Engineer: The target is the protein GrpE, in a sequence that may cover only one of its domains: MNDDDVVIEQDGLEETGMSEEELEATESRVDAKATKLKKELDACKVERQEYMDGWQRAKADYVNALKRFEDEKKALVSRGVVKSVETFLPAMDSLARAEAAGEIPDAFQGIAKQLHDAAKSLGMEQFGSIGDAFDHNLHEALGQDAASTKEEDETVSAVLEKGWKTTESVIRPAKVRVAQFEG
The starting binder is a minibinder of 63 residues: SPGPYARELIADMRDFLDYMARKLPIWEAILETSAGDDPDGERAVRKLRNASDIIAALARALQ

This is the structural model for those sequences.
Amino acid sequence: MNDDDVVIEQDGLEETGMSEEELEATESRVDAKATKLKKELDACKVERQEYMDGWQRAKADYVNALKRFEDEKKALVSRGVVKSVETFLPAMDSLARAEAAGEIPDAFQGIAKQLHDAAKSLGMEQFGSIGDAFDHNLHEALGQDAASTKEEDETVSAVLEKGWKTTESVIRPAKVRVAQFEG
Amino acid sequence: SPGPYARELIADMRDFLDYMARKLPIWEAILETSAGDDPDGERAVRKLRNASDIIAALARALQ
């Protein structure tokens, strides 16, 4: 038996035992399955992408929440240090007045040094000197003095109260008088 | 005789040391609870403890 001759003109479909109508029906069913599977795959890809997007958003929100928490902790700690610094100011002012007057008792020399050490330990830095350029961020001008030279214009001519700052902020501006040159 | 600034210093310092000897340990404890494992927070607590220890010693010495 040789089915090769039947394939030549008729159609090879009869050698496979299928009519032309049966072959078209089979191809149509295969195409329908392929289309259905493609549609299901595309829907799965969309759903996967939606979960990936949701997961990435949730992760970003979590990371941002962690950053906010750390910032809040640092702010709380900084406020505690700042409050302690502000409480030192009246005592350091009293010490500065006695120092300027030359009235520190000998018995207080050790106490004065230890108070300066404590303030320094908290990061406090005193500022405000005659001759400094006036700076609105550091100084509060409470009056004016006549400048002798133009170079003294807008410089600190008297220090009424020292300022205090840390590396991060000005705790209290220096209260000063400002020299004005009026040509 | 002591000048007005020396008298002011003695009075102000006595009041200050008494007040701060009560307050600094409270602020230190609050900061310790809030700082956790943050290195900046631990540094701030050490600064307050150092200051608190100095103030407590001065308060005892001035009594």
Where on the target does it sit?

Analyst: Mostly on helices. One stretch runs from the target's Glu70 to Ala101, another from Ile111 to Leu122, and a loop around Glu103 to Phe108 joins the site. Greasy residues such as Val77, Phe88, Ala91, Leu95 and Leu115 are mixed with charged ones: Glu70, Lys73, Lys83, Arg97, Glu103. The binder lays two helices there, joined by a loop. The structures and the binding effects discussed here all come from computation; none was measured.

Engineer: I would like to ask whether Leu9Ile/Leu24Phe is bad news for binding.

Analyst: Yes, very bad news, by prediction. Both positions are in the binder's first helix. Leu9 rests against the target's Leu95, Ala98 and Phe108, while Leu24 only grazes Ser84. With both changed, the model no longer places the binder confidently. Isoleucine is as greasy as leucine but differently shaped, so fit at position 9 may matter, though the pair can't be separated. The starting design remains the best design so far.

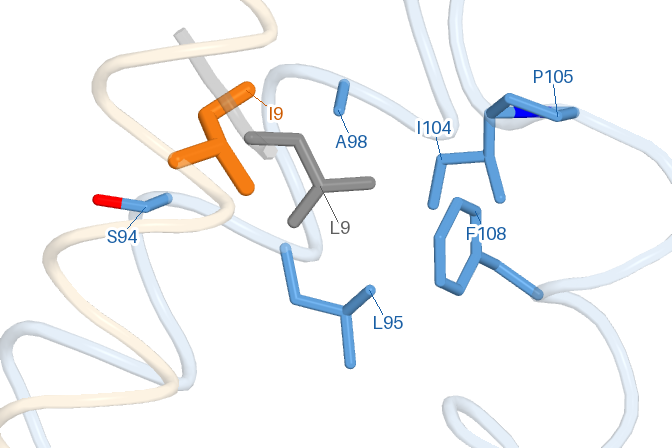
Close-up of Leu9Ile, with the old side chain in gray, the new one in orange and the target's Ser94, Leu95, Ala98, Ile104, Pro105 and Phe108 in blue. Dashes in these pictures mark polar contacts in a single prediction; the discussion ignores those that don't recur across predictions.

Engineer: Is the predicted effect of Pro4Arg on affinity positive, negative or null?

Analyst: Null, or close to it. Pro4, near the start of the first helix, has only a slight contact with the target's Glu103. Arg4 gains a hydrogen bond to Glu103, but through its backbone, not its charged side chain. That extra bond at the rim seems to add little. The substitution isn't carried forward.

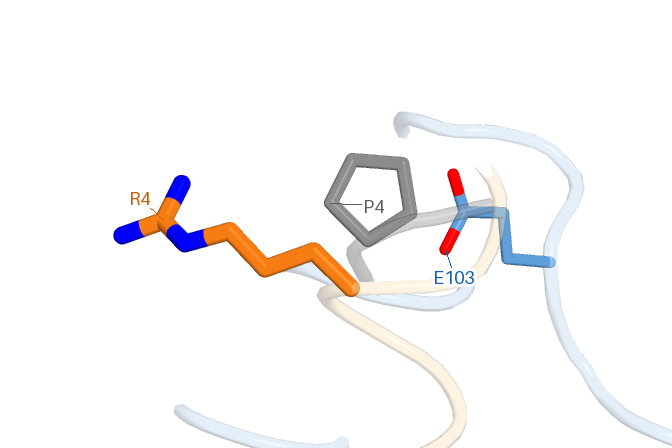
Close-up of Pro4Arg beside the target's Glu103.

Engineer: Explain how Leu9Asn/Ile55Leu changes binding.

Analyst: It erodes predicted binding severely. Leu9 has the greasy contacts already described, and Ile55, in the second helix, leans on the target's Phe88. Neither replacement has a trustworthy placement. Asparagine is polar and suits a greasy patch poorly, which may be part of the reason, but Ile55Leu could contribute too. The best design so far stands.

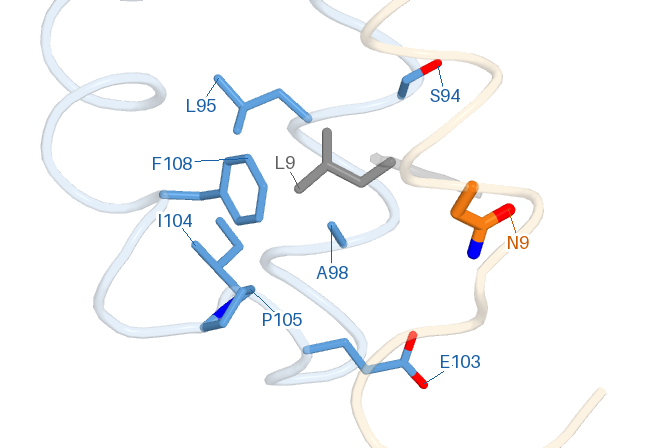
Close-up of Leu9Asn with the target's Ser94, Leu95, Ala98, Glu103, Ile104, Pro105 and Phe108.

Engineer: Does Pro4Ser/Ala6Asp impair binding of this binder to the target?

Analyst: Yes, binding is predicted to be badly impaired. Ala6 sits against the target's Glu103 and Pro105, and its backbone hydrogen-bonds to Glu103. Aspartate there brings a negative charge close to a negative residue, so repulsion is a plausible cause. Pro4 has little contact to lose, yet the pair was judged together. Neither substitution is kept.

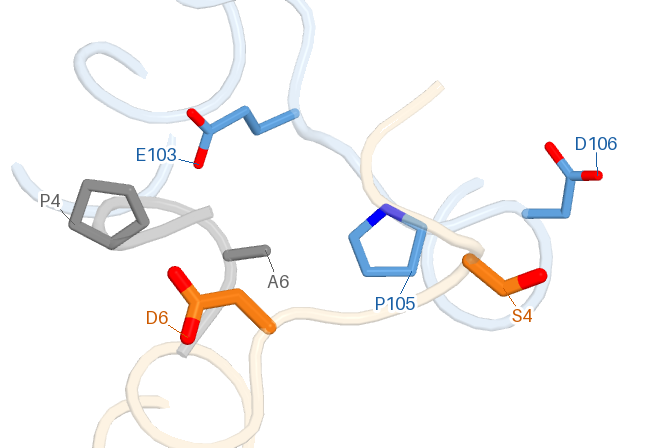
Close-up of Pro4Ser and Ala6Asp, laid onto the earlier design's pose, with the target's Glu103, Pro105 and Asp106.

Engineer: Is Leu9Thr/Leu48Asn bad news for the binder?

Analyst: Yes, it's predicted to be bad news, though less drastic than the other two changes at position 9. Leu48, in the second helix, lightly touches the target's Ser84 and Leu122. Both substitutions swap a greasy side chain for a more polar one, which probably costs contact with a greasy surface. Which matters more is unknown, and the best design so far is unchanged.

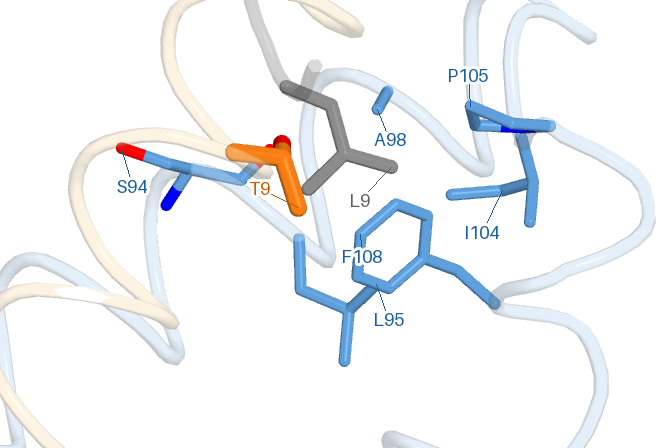
Close-up of Leu9Thr with the target's Ser94, Leu95, Ala98, Ile104, Pro105 and Phe108.

Engineer: Positive, negative or null for affinity: Tyr5Phe/Asp12Glu?

Analyst: Null, by prediction. Tyr5, in the first helix, rests on the target's Ala98, Ala101 and Glu103, and its backbone bonds to Glu103. Phe5 shows no lasting contact, and Ala6 loses its own backbone bond to Glu103. Glu12 keeps the hydrogen bond that Asp12 makes to Ser94, as expected when one acid replaces another. Why the lost contacts cost so little isn't clear from the model. The pair is set aside.

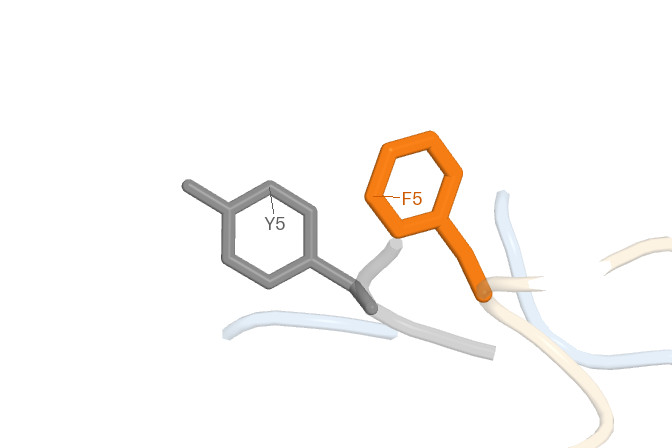
Close-up of Tyr5Phe, with the old binder laid onto the new pose and no target residue near enough to be drawn.

Engineer: How does Tyr5Arg/Ala6Pro change binding?

Analyst: It weakens it, according to the prediction. These neighbours both use their backbones to bond to the target's Glu103. Proline has no backbone N-H to offer a hydrogen bond, and arginine gives up the aromatic ring, so either could hurt. The new pose is too uncertain to say which does. The best design so far keeps Tyr5 and Ala6.

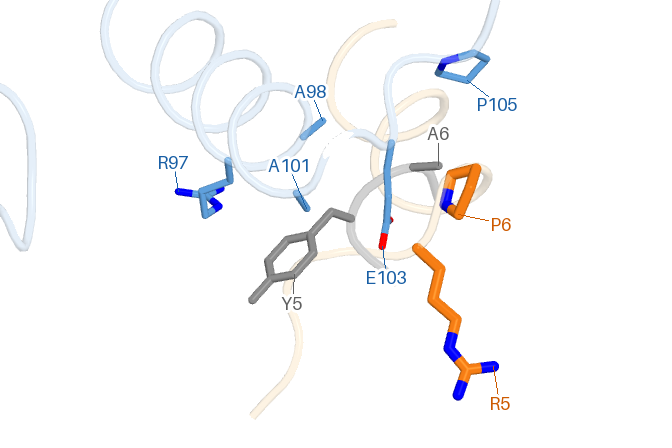
Close-up of Tyr5Arg and Ala6Pro, laid onto the earlier design's pose, with the target's Arg97, Ala98, Ala101, Glu103 and Pro105.

Engineer: Does Glu8Tyr leave binding intact?

Analyst: No, binding is predicted to be impaired. Glu8, in the first helix, forms a salt bridge with the target's Arg97. Tyrosine carries no negative charge, so that pairing goes, and the loss likely explains the result. This substitution is alone, so the effect belongs to position 8. Glu8 stays.

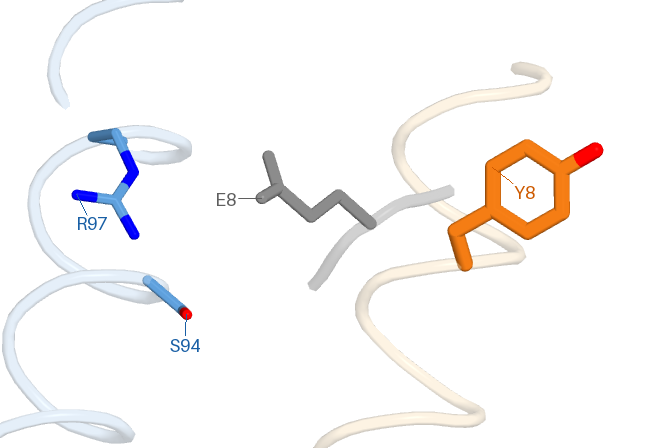
Close-up of Glu8Tyr with the target's Ser94 and Arg97.

Engineer: Would Gly36Asp, in the loop between the helices, be bad news?

Analyst: No, it's very good news, by prediction, and it becomes the best design so far. Gly36 merely brushes the target's Lys73. Asp36 lies near Glu70, a like charge that should not help by itself. The whole pose shifts: Leu9 reaches Ala91 but leaves Ala98, Asp12 settles against Pro90 and Ala91, and Ala6 loses its packing on Glu103 and Pro105. These contacts don't fully explain so large a gain.

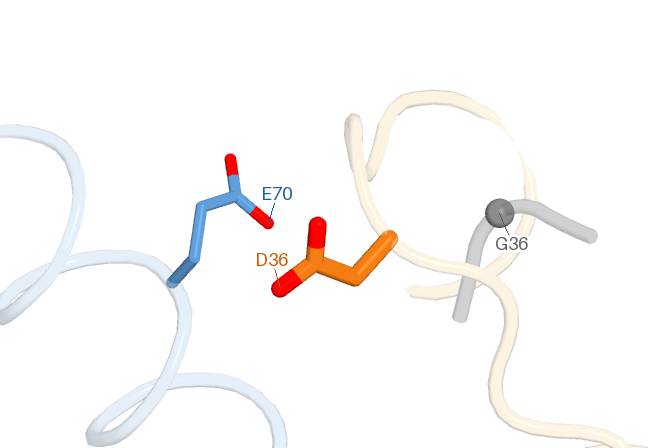
Close-up of Gly36Asp, with the old binder laid onto the new pose, beside the target's Glu70.

Engineer: With Asp36 in place, is the effect of Gly3Tyr/Ser34Glu on affinity positive, negative or null?

Analyst: Strongly negative, by prediction. Gly3, in the loop before the first helix, lightly meets the target's Glu103; Ser34, in the loop between helices, does the same with Glu70 and Lys73. Neither newcomer is placed reliably. Since Glu34 would have both a like and an opposite charge nearby, the contacts don't settle the cause. Both substitutions are dropped.

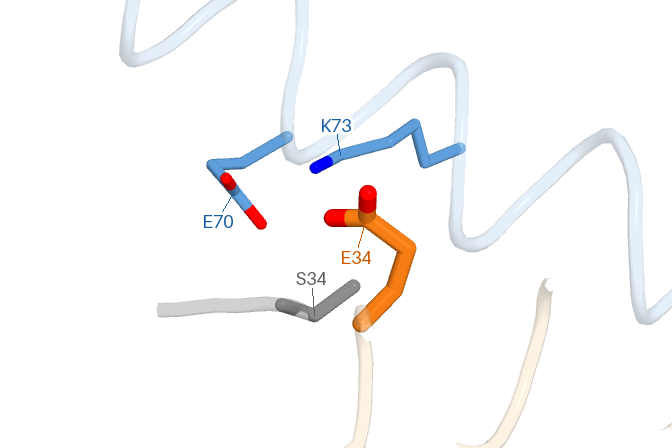
Close-up of Ser34Glu, laid onto the earlier design's pose, with the target's Glu70 and Lys73.

Engineer: Explain briefly what Val45His does to binding.

Analyst: It erodes predicted binding. Val45, in the second helix, has a light contact with the target's Val77, and His45 holds no steady contact at all. Histidine is more polar than valine, so it is probably a poorer neighbour for another valine. The best design so far retains Val45.

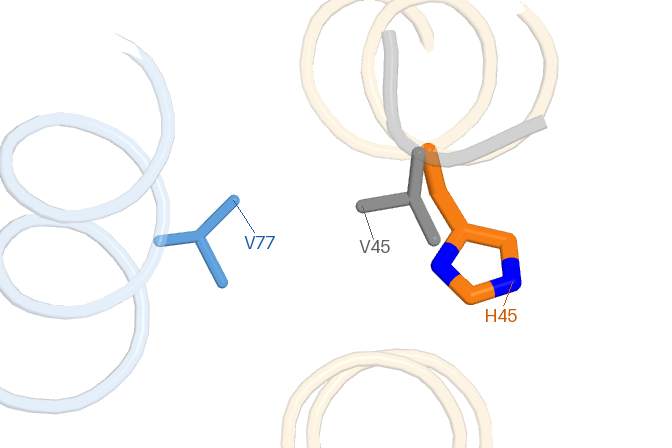
Close-up of Val45His with the target's Val77.

Engineer: Does Ile30Phe/Leu62Phe impair binding?

Analyst: No; predicted binding is left about as it was. Ile30, late in the first helix, sits on the target's Lys73 and Val77, and Phe30 adds Leu76. At position 62, near the end of the second helix, both leucine and phenylalanine lie on Ile111. All these side chains are greasy, which may be why the swap is tolerated. It isn't carried forward.

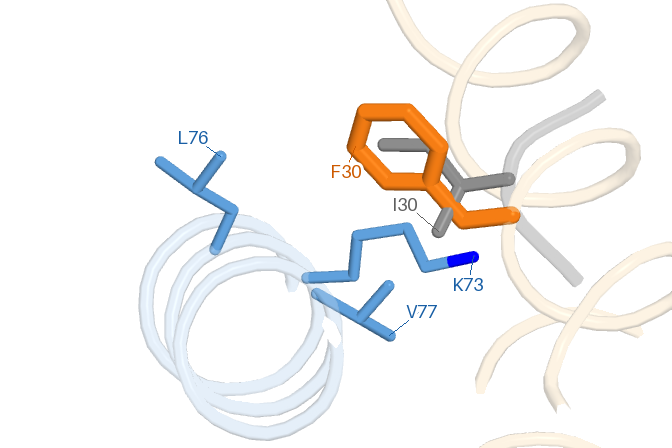
Close-up of Ile30Phe with the target's Lys73, Leu76 and Val77.

Engineer: Is Tyr5Asp/Met20Gln good or bad news?

Analyst: Bad news, and a large predicted loss. Tyr5 now also touches the target's Arg97, besides Ala98, Ala101 and Glu103, while Met20, further along the same helix, rests on Ser84. Aspartate lacks the ring and puts a negative charge near Glu103, a likely problem. Met20Gln may share the blame. Both original residues remain.

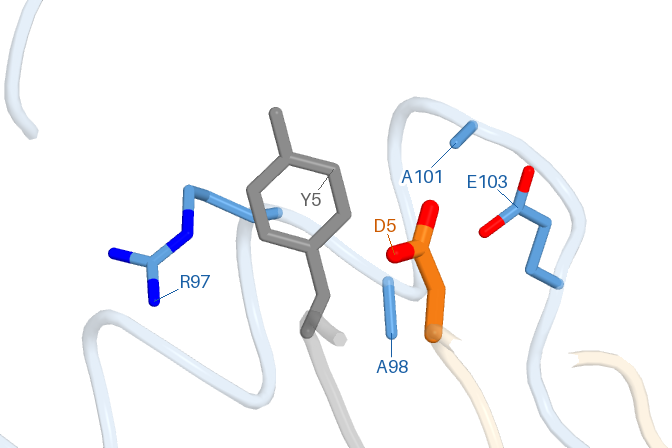
Close-up of Tyr5Asp with the target's Arg97, Ala98, Ala101 and Glu103.

Engineer: And Tyr19Phe: positive, negative or null?

Analyst: Null, by prediction. Tyr19, in the first helix, lies against the target's Lys83 and Ser84. Phe19 keeps both and adds Thr87. The only difference is a hydroxyl, so the ring probably does most of the work here. Tyr19 stays in the best design so far.

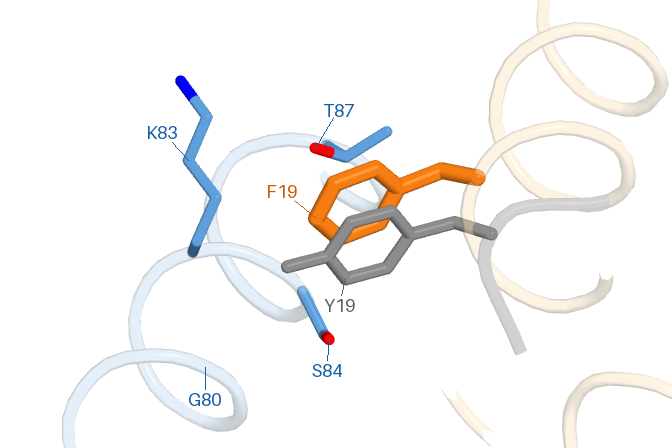
Close-up of Tyr19Phe with the target's Gly80, Lys83, Ser84 and Thr87.

Engineer: How does Asp36Phe/Gly41Arg change binding?

Analyst: It sharply weakens it, by prediction. Asp36 is the loop residue near the target's Glu70, and Gly41, at the start of the second helix, just reaches Val77. Both replacements are much bulkier, so crowding is possible, but no dependable pose shows it. Asp36 and Gly41 are retained.

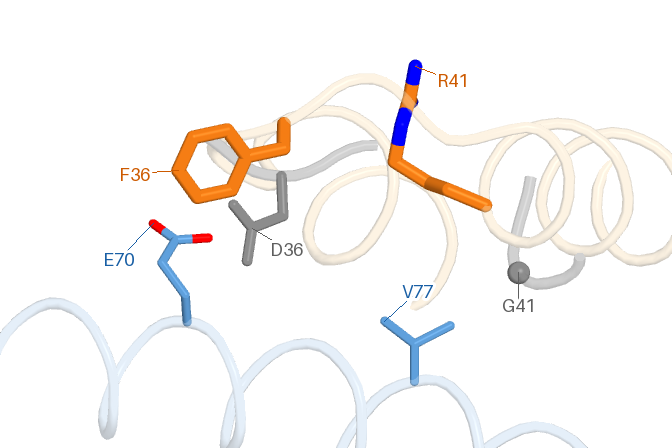
Close-up of Asp36Phe and Gly41Arg, laid onto the earlier design's pose, with the target's Glu70 and Val77.

Engineer: Does Phe16Val/Trp27Tyr, both in the first helix, impair binding?

Analyst: No, it is predicted to improve binding, and the pair joins Asp36 in the best design so far. Phe16 touches the target's Ser84, Thr87 and Phe88; Val16 keeps only Phe88. Trp27 sits on Val77 and Gly80, Tyr27 on Leu76 and Gly80. Elsewhere, Asp12 gains Ser94, Tyr19 gains Thr87 but loses Lys83, Leu31 gains Val77, and Leu9 loses Ala91. Smaller side chains may let the neighbours settle better, but the credit can't be divided.

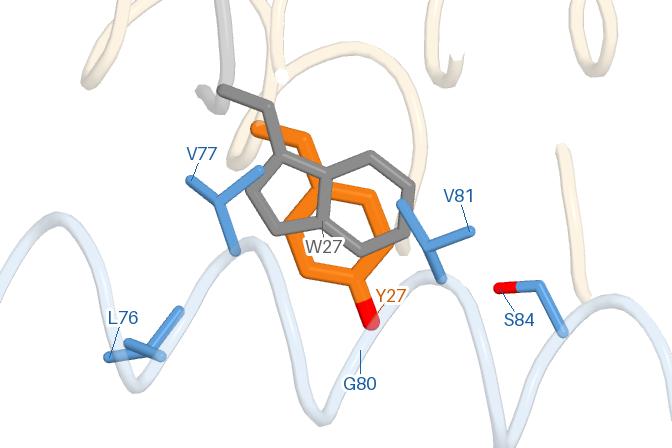
Close-up of Trp27Tyr with the target's Leu76, Val77, Gly80, Val81 and Ser84.

Engineer: Which design comes out best overall?

Analyst: The one carrying Gly36Asp, Phe16Val and Trp27Tyr, with a large predicted gain over the start and a confidently modelled interface: SPGPYARELIADMRDVLDYMARKLPIYEAILETSADDDPDGERAVRKLRNASDIIAALARALQ

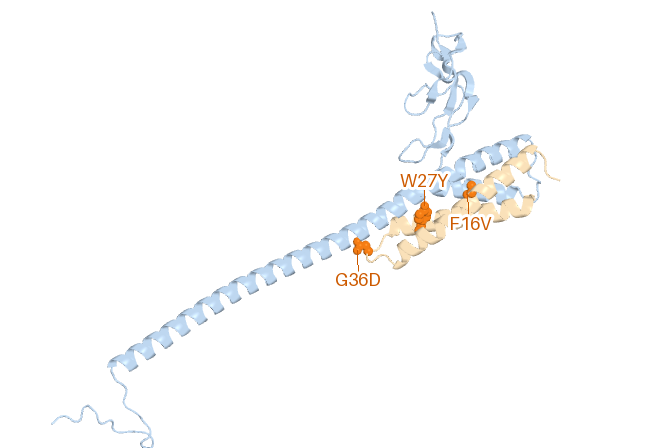
The whole final complex, target in pale blue and binder in pale orange, with the side chains that differ from the start as orange spheres.

Engineer: So what does this target want from a binder?

Analyst: The predictions favor a first helix that is greasy where it meets the target's helices and charged where it meets Arg97. Glu8 is the clearest case: keep an acid there. Leucine is the safest choice at position 9, since isoleucine, asparagine and threonine all accompany losses, though always with a partner change. Position 5 favors an aromatic ring; arginine and aspartate appear only in weaker pairs. Keep Ala6 small, and avoid adding negative charge beside Glu103. An acid at position 12 can hold Ser94, and either tyrosine or phenylalanine serves at 19.

In the loop, Asp36 is favored over glycine, for reasons the contacts leave open. The second helix wants greasy residues: Val45 clearly beats histidine, and Leu48, Ile55 and Leu58 face Phe88, Ile111 and their neighbours. Val16 and Tyr27 are favored as a pair, so bigger isn't always better. Whether any of this holds in a real binding experiment is still unknown.